Biochemist: The target is a Flavobacteriaceae 8-oxo-dGTP diphosphatase, and the binder is a nanobody, both numbered sequentially.

Target: MINVVCGIIYKGDRIFIARRKAGKSMAGKWEFPGGKVERGESEEMALKRELLEELGMLVTVKNKLGSNVHAYKDFKINLVAYKCDFVNASFKLTDHDRFEWVTPKELLNYDLTAADIPLVELFV

Starting nanobody: QVQLQESGGGSVQAGGSLRLSCVASGSGGTVLSVDWYRQAPGKQRELVAGITNSGDTSYGDFVKGRFTISRDNAKNTVYLQMDSLKPEDTAVYYCAAVFLFPGEPLKRYWGHGTQVTVSS

Co-folded model of the target and the binder:
Amino acid sequence: MINVVCGIIYKGDRIFIARRKAGKSMAGKWEFPGGKVERGESEEMALKRELLEELGMLVTVKNKLGSNVHAYKDFKINLVAYKCDFVNASFKLTDHDRFEWVTPKELLNYDLTAADIPLVELFV
Amino acid sequence: QVQLQESGGGSVQAGGSLRLSCVASGSGGTVLSVDWYRQAPGKQRELVAGITNSGDTSYGDFVKGRFTISRDNAKNTVYLQMDSLKPEDTAVYYCAAVFLFPGEPLKRYWGHGTQVTVSS
């Protein structure tokens, strides 16, 4: 089972989501950004590292909101969500081709990845 | 160029206090945040505390109110006040800062670390 973190990133009353770019698995799906927890780092450290690497984004990591175990065909992930506050970003995207700041109500209009859908219950 | 200088580490008895300092400088850049991380032998590096240029703070769960991060803008210095220290707090403490340089992607810069040792 793979440990993965993601950020529920607030700017005011809006939450950040990003669309996976072509050539990636689940291309065109929207997600709460994050990535794998690597050896030698905590979940919070991994999240801050991944957001900076993937989006050029600086956040303050707040509290853990919860987790969801999601099964893919050949493996499972433990997806852990953290509440984050947005600080600044260069928005240098590497794995995504679009992003939006959306209200919780607007999330229902976006095609989120299957792993991320259960996370919405943790903060709506 | 960016320079981060930690100070204030040392040895203390359990229950004691230390104050760590981090001076962050970079010509032409603005400090957006300063975080403290720690790493004990055989353990993963973990976030201890962070403070942004707007004063927003965060703390690792293990802190449980024992540590306080603060900033003195006049001195470009971030402090970590560590109270009620336990032997489990023994680690190398690293200052890390994110700078905004006009026209450049955000990057995290690391200090060299300062040793904190807490004796029973």

How does it sit?

Structural biologist: All structures and binding effects here are computed, not measured. The nanobody's CDR1 and CDR3 cover target L58 and N88, and CDR2 reaches target K62 and V87. Its framework meets the helix bearing target E44, M45 and K48, where binder D35 forms a salt bridge with K48.

Biochemist: Binder L106, in CDR3, rests on target N88 and A89. With L106Y as the only difference, would binding stay the same?

Structural biologist: No, it is predicted to fall sharply. No reliable pose emerges; the ring may be too bulky for this spot.

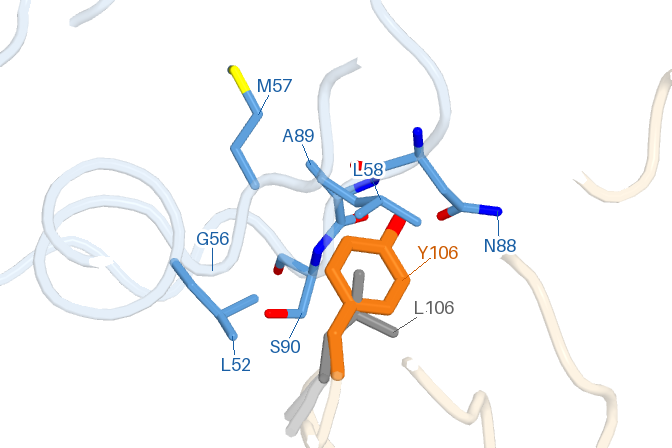
L106Y overlaid on the earlier pose near target L58, N88 and A89, with the old side chain gray, the new orange and target residues blue. Throughout, dashed lines are the polar contacts of just the one model drawn; the text follows the consensus of the predictions, so the two can differ.

Biochemist: Binder S33, in CDR1, lies against target L58. Is the S33L variant a better binder?

Structural biologist: It is predicted to be poorer, and its placement is uncertain. Leucine could suit a hydrophobic neighbor, but perhaps lacks room.

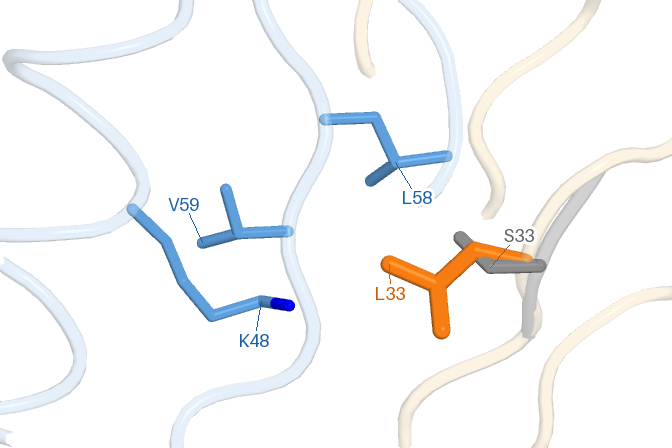
S33L overlaid on the earlier pose near target K48 and L58.

Biochemist: Binder V98, in CDR3, also touches target L58. Does V98S tighten or loosen the complex?

Structural biologist: It loosens the modelled complex greatly, leaving no dependable pose. A small polar serine probably covers that leucine poorly.

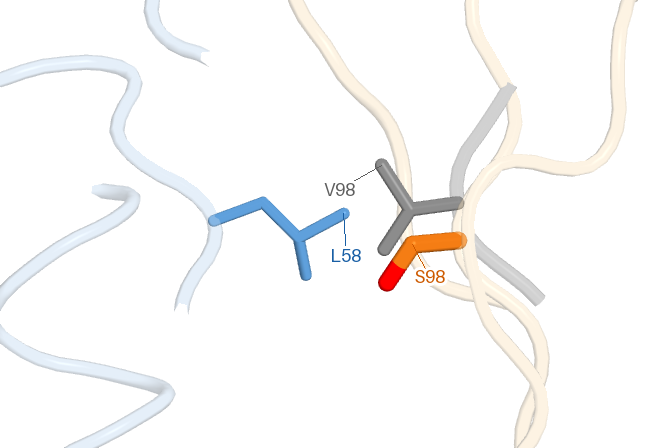
V98S beside target L58.

Biochemist: Besides V98, CDR3 has P105 on target K92 and R108 on target K48 and L52. How does V98I+P105G+R108L change affinity?

Structural biologist: The prediction is lower affinity. I98 keeps target L58, but G105 only grazes S90, and L108 only grazes L52. Reduced packing or a floppier loop could be responsible; no single replacement can be blamed.

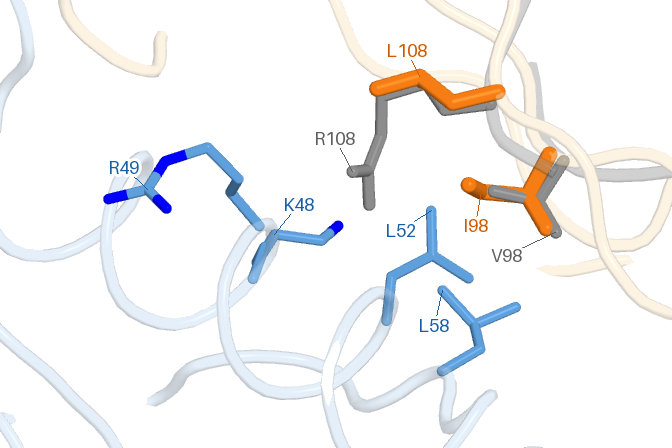
R108L and V98I near target K48, L52 and L58.

Biochemist: Binder R108 puts its positive charge near target K48. Would R108M alone leave binding unchanged?

Structural biologist: No, predicted binding increases. Methionine still lies against target L52, and probably helps by removing the repulsion while keeping a long, flexible chain. This becomes the parent sequence.

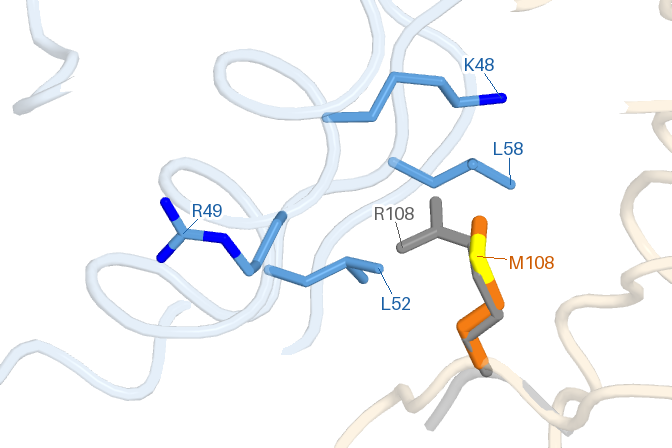
R108M near target K48 and L52.

Biochemist: Binder D56, in CDR2, forms a salt bridge with target K62 but sits near the like-charged D85. Does D56Y make a better binder?

Structural biologist: A much poorer one in the prediction, with no trustworthy pose. Losing the salt bridge, or adding bulk, seems to outweigh any relief from repulsion.

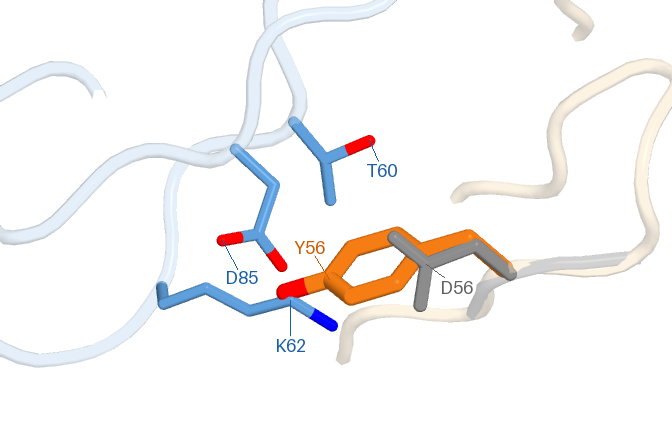
D56Y overlaid on the earlier pose near target K62 and D85.

Biochemist: In the parent sequence, binder L106 contacts target N88. Is the complex tighter or looser with L106I?

Structural biologist: Looser, as modelled. Isoleucine lies against target L52, G56, M57 and L58 instead, so the contacts don't readily explain the decline. Since tyrosine also fares badly, leucine's particular shape may matter.

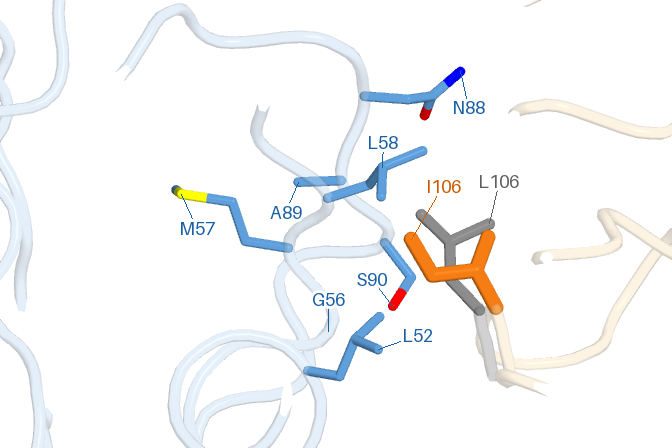
L106I among target L52, G56, M57, L58 and N88.

Biochemist: Binder L32 sits on target L58 and N88, D56 pairs with target K62, and S58 brushes target T60 and V61. What does L32I+D56Y+S58N do to affinity?

Structural biologist: Computed affinity drops steeply, and no pose is convincing. D56Y does that by itself, so we learn little about the other replacements.

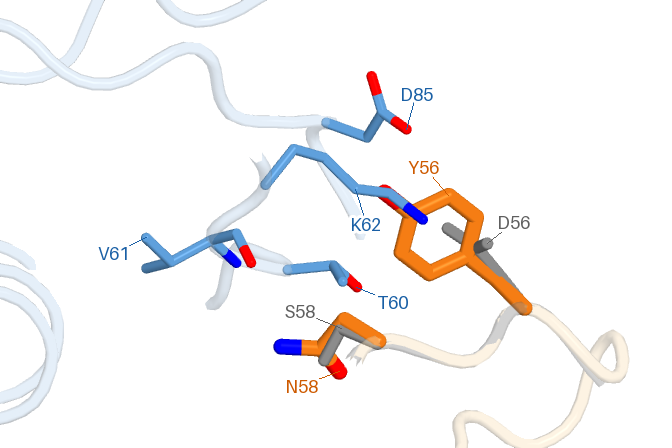
D56Y and S58N overlaid on the earlier pose near target T60, V61 and K62.

Biochemist: Binder L100, in CDR3, just reaches target N88. If only L100K changes, does binding hold steady?

Structural biologist: No, it is expected to rise. Lysine hydrogen-bonds to target N88, whose polar amide probably prefers a donor to a hydrocarbon. This is the new parent sequence.

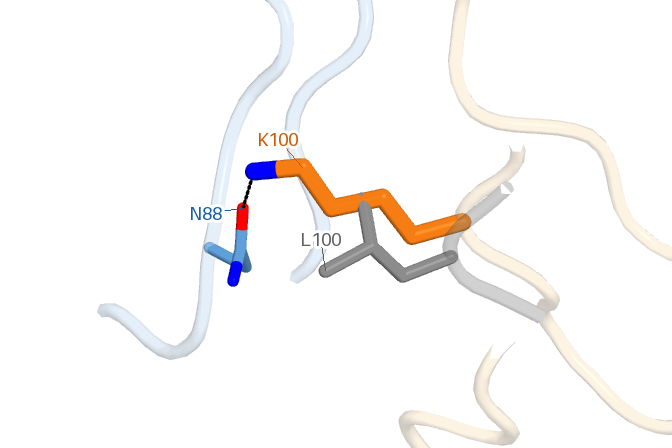
L100K beside target N88.

Biochemist: Binder T52 rests on target V87, K100 bonds to target N88, and P105 lies on target K92. Is T52D+K100L+P105G a better binder than the parent sequence?

Structural biologist: It is predicted to be far poorer. D52 keeps target V87 and gains a hydrogen bond to T60, but the bond to N88 disappears and G105 scarcely meets K92. Undoing the lysine probably contributes, and a charge beside hydrophobic V87 might too, but their effects aren't separated.

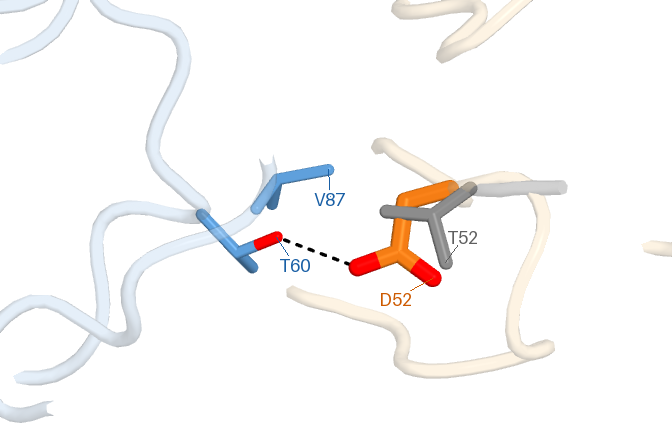
T52D near target T60 and V87.

Biochemist: Binder S33 now only skims target L58. Does S33Y tighten or loosen things?

Structural biologist: The modelled complex loosens greatly and has no well-defined pose. Together with the leucine result, that suggests little room for a large side chain.

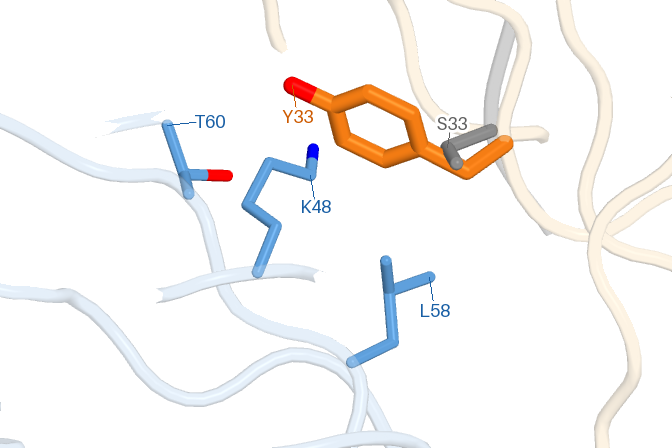
S33Y overlaid on the earlier pose near target K48, L58 and T60.

Biochemist: Binder V98 touches target L58, E104 grazes target S90, and P105 contacts target K92. How does affinity respond to V98Y+E104G+P105R?

Structural biologist: Predicted affinity rises, making this the parent sequence. Y98 spans target K48, L52 and L58, while binder M108 loses its packing on L52. G104 still grazes target S90, and R105 finds no lasting partner. The ring's wider coverage of nonpolar surface is a plausible cause, though no variant isolates it.

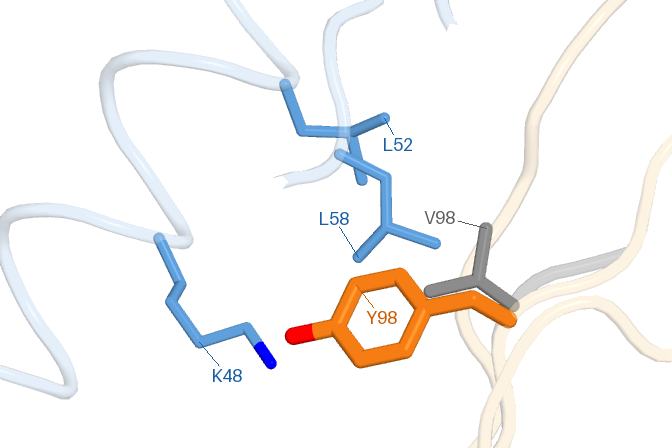
V98Y with target K48, L52 and L58.

Biochemist: Binder N53, in CDR2, has no persistent target contact. Would binding stay the same with N53S?

Structural biologist: Yes, about the same in the prediction. Serine makes no stable contact either, so the parent sequence stays.

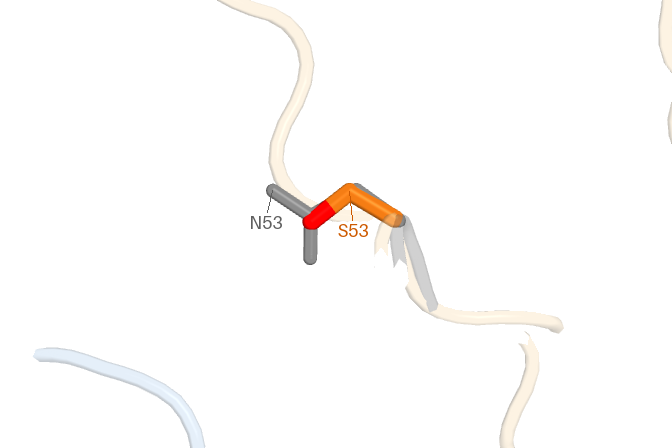
N53S, with no target residue close enough to draw.

Biochemist: The backbone of binder T57 hydrogen-bonds to target K62. Does T57P bind better?

Structural biologist: No, they are predicted to be on par. The bond is lost at little apparent cost, suggesting that it is dispensable. Proline isn't carried forward.

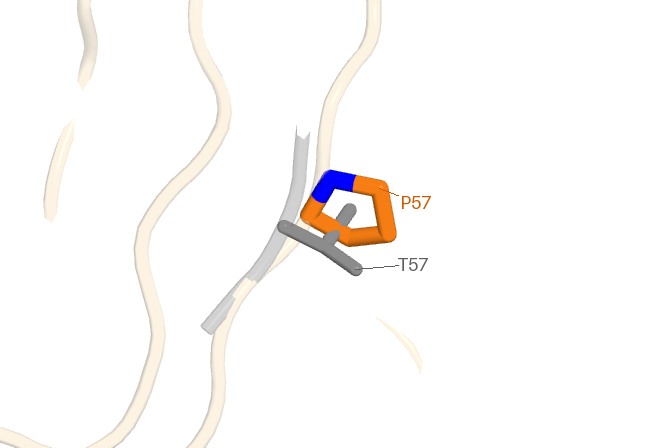
T57P, with no target residue near enough to show.

Biochemist: Binder G29 has no regular target contact, S58 brushes target T60 and V61, and G104 grazes target S90. Does G29A+S58V+G104N tighten or loosen the complex?

Structural biologist: It tightens the modelled complex and becomes the parent sequence. A29 makes no steady contact, but V58 settles on target T60. N104 lies on target S90 and hydrogen-bonds to its backbone, while its own backbone bonds to target K92. Binder Y37 gains a hydrogen bond to target E44, although the framework loses contacts at target G40 and E41. Either V58's packing or N104's bonds could help; neither is tested alone.

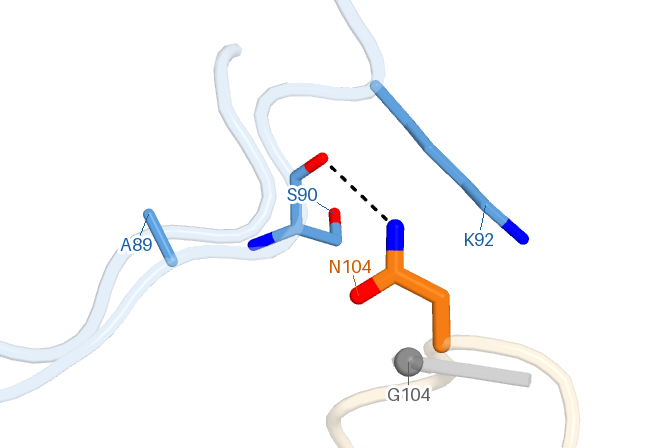
G104N near target A89, S90 and K92.

Biochemist: Binder V34 lacks a steady target contact, N104 bonds to target S90 and K92, and M108 barely reaches target L52. How does V34I+N104E+M108Y affect affinity?

Structural biologist: Expected affinity falls sharply, with no credible pose. Glutamate lacks asparagine's side-chain donor, and tyrosine might crowd binder Y98, but the cause is unresolved.

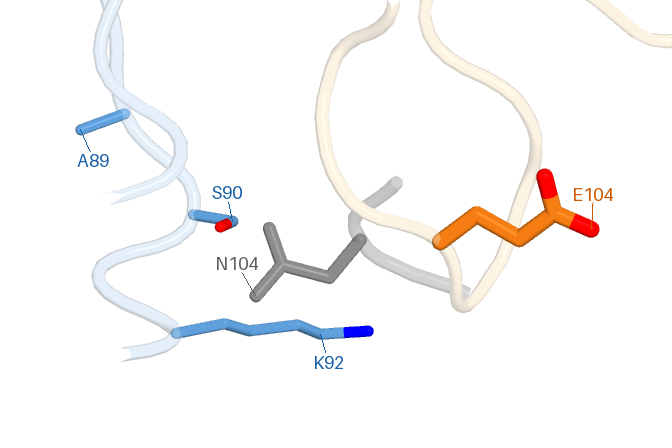
N104E overlaid on the earlier pose near target A89, S90 and K92.

Biochemist: Which design comes out best overall?

Structural biologist: The one carrying G29A+S58V+V98Y+L100K+G104N+P105R+R108M, where the asparagine ultimately replaces the starting E104. It has a confidently modelled interface and is predicted to bind far better than the start.

Final nanobody: QVQLQESGGGSVQAGGSLRLSCVASGSGATVLSVDWYRQAPGKQRELVAGITNSGDTVYGDFVKGRFTISRDNAKNTVYLQMDSLKPEDTAVYYCAAYFKFPGNRLKMYWGHGTQVTVSS

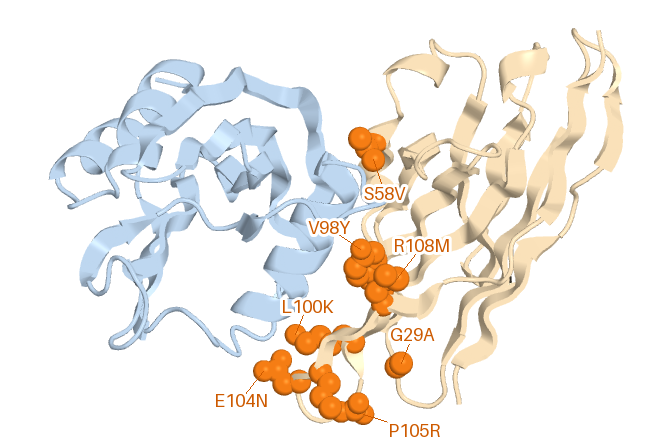
The final complex, with the target pale blue, the binder pale orange and side chains that differ from the start as orange spheres.

Biochemist: So what does this target want from a binder?

Structural biologist: The predictions favor nonpolar cover over target L52 and L58, with binder Y98 spanning both and L32 on L58. Along target N88 to K92 they favor hydrogen-bonding partners, supplied by binder K100 and N104, with leucine kept at 106. Near target K48, neutral methionine at binder 108 is preferred to arginine.

The modelled interface also rests on binder D35 pairing with target K48, binder Y37, R45, L47 and W110 against target E44 and M45, and binder T52 and V58 on target V87 and T60. Those roles, like those of L32, Y98 and N104, are inferred without single replacements to confirm them.

The predictions argue against large side chains at binder 33, serine at 98, tyrosine or isoleucine at 106, and tyrosine in place of D56. Binder 53 and 57 tolerate the replacements tried, without predicted gain.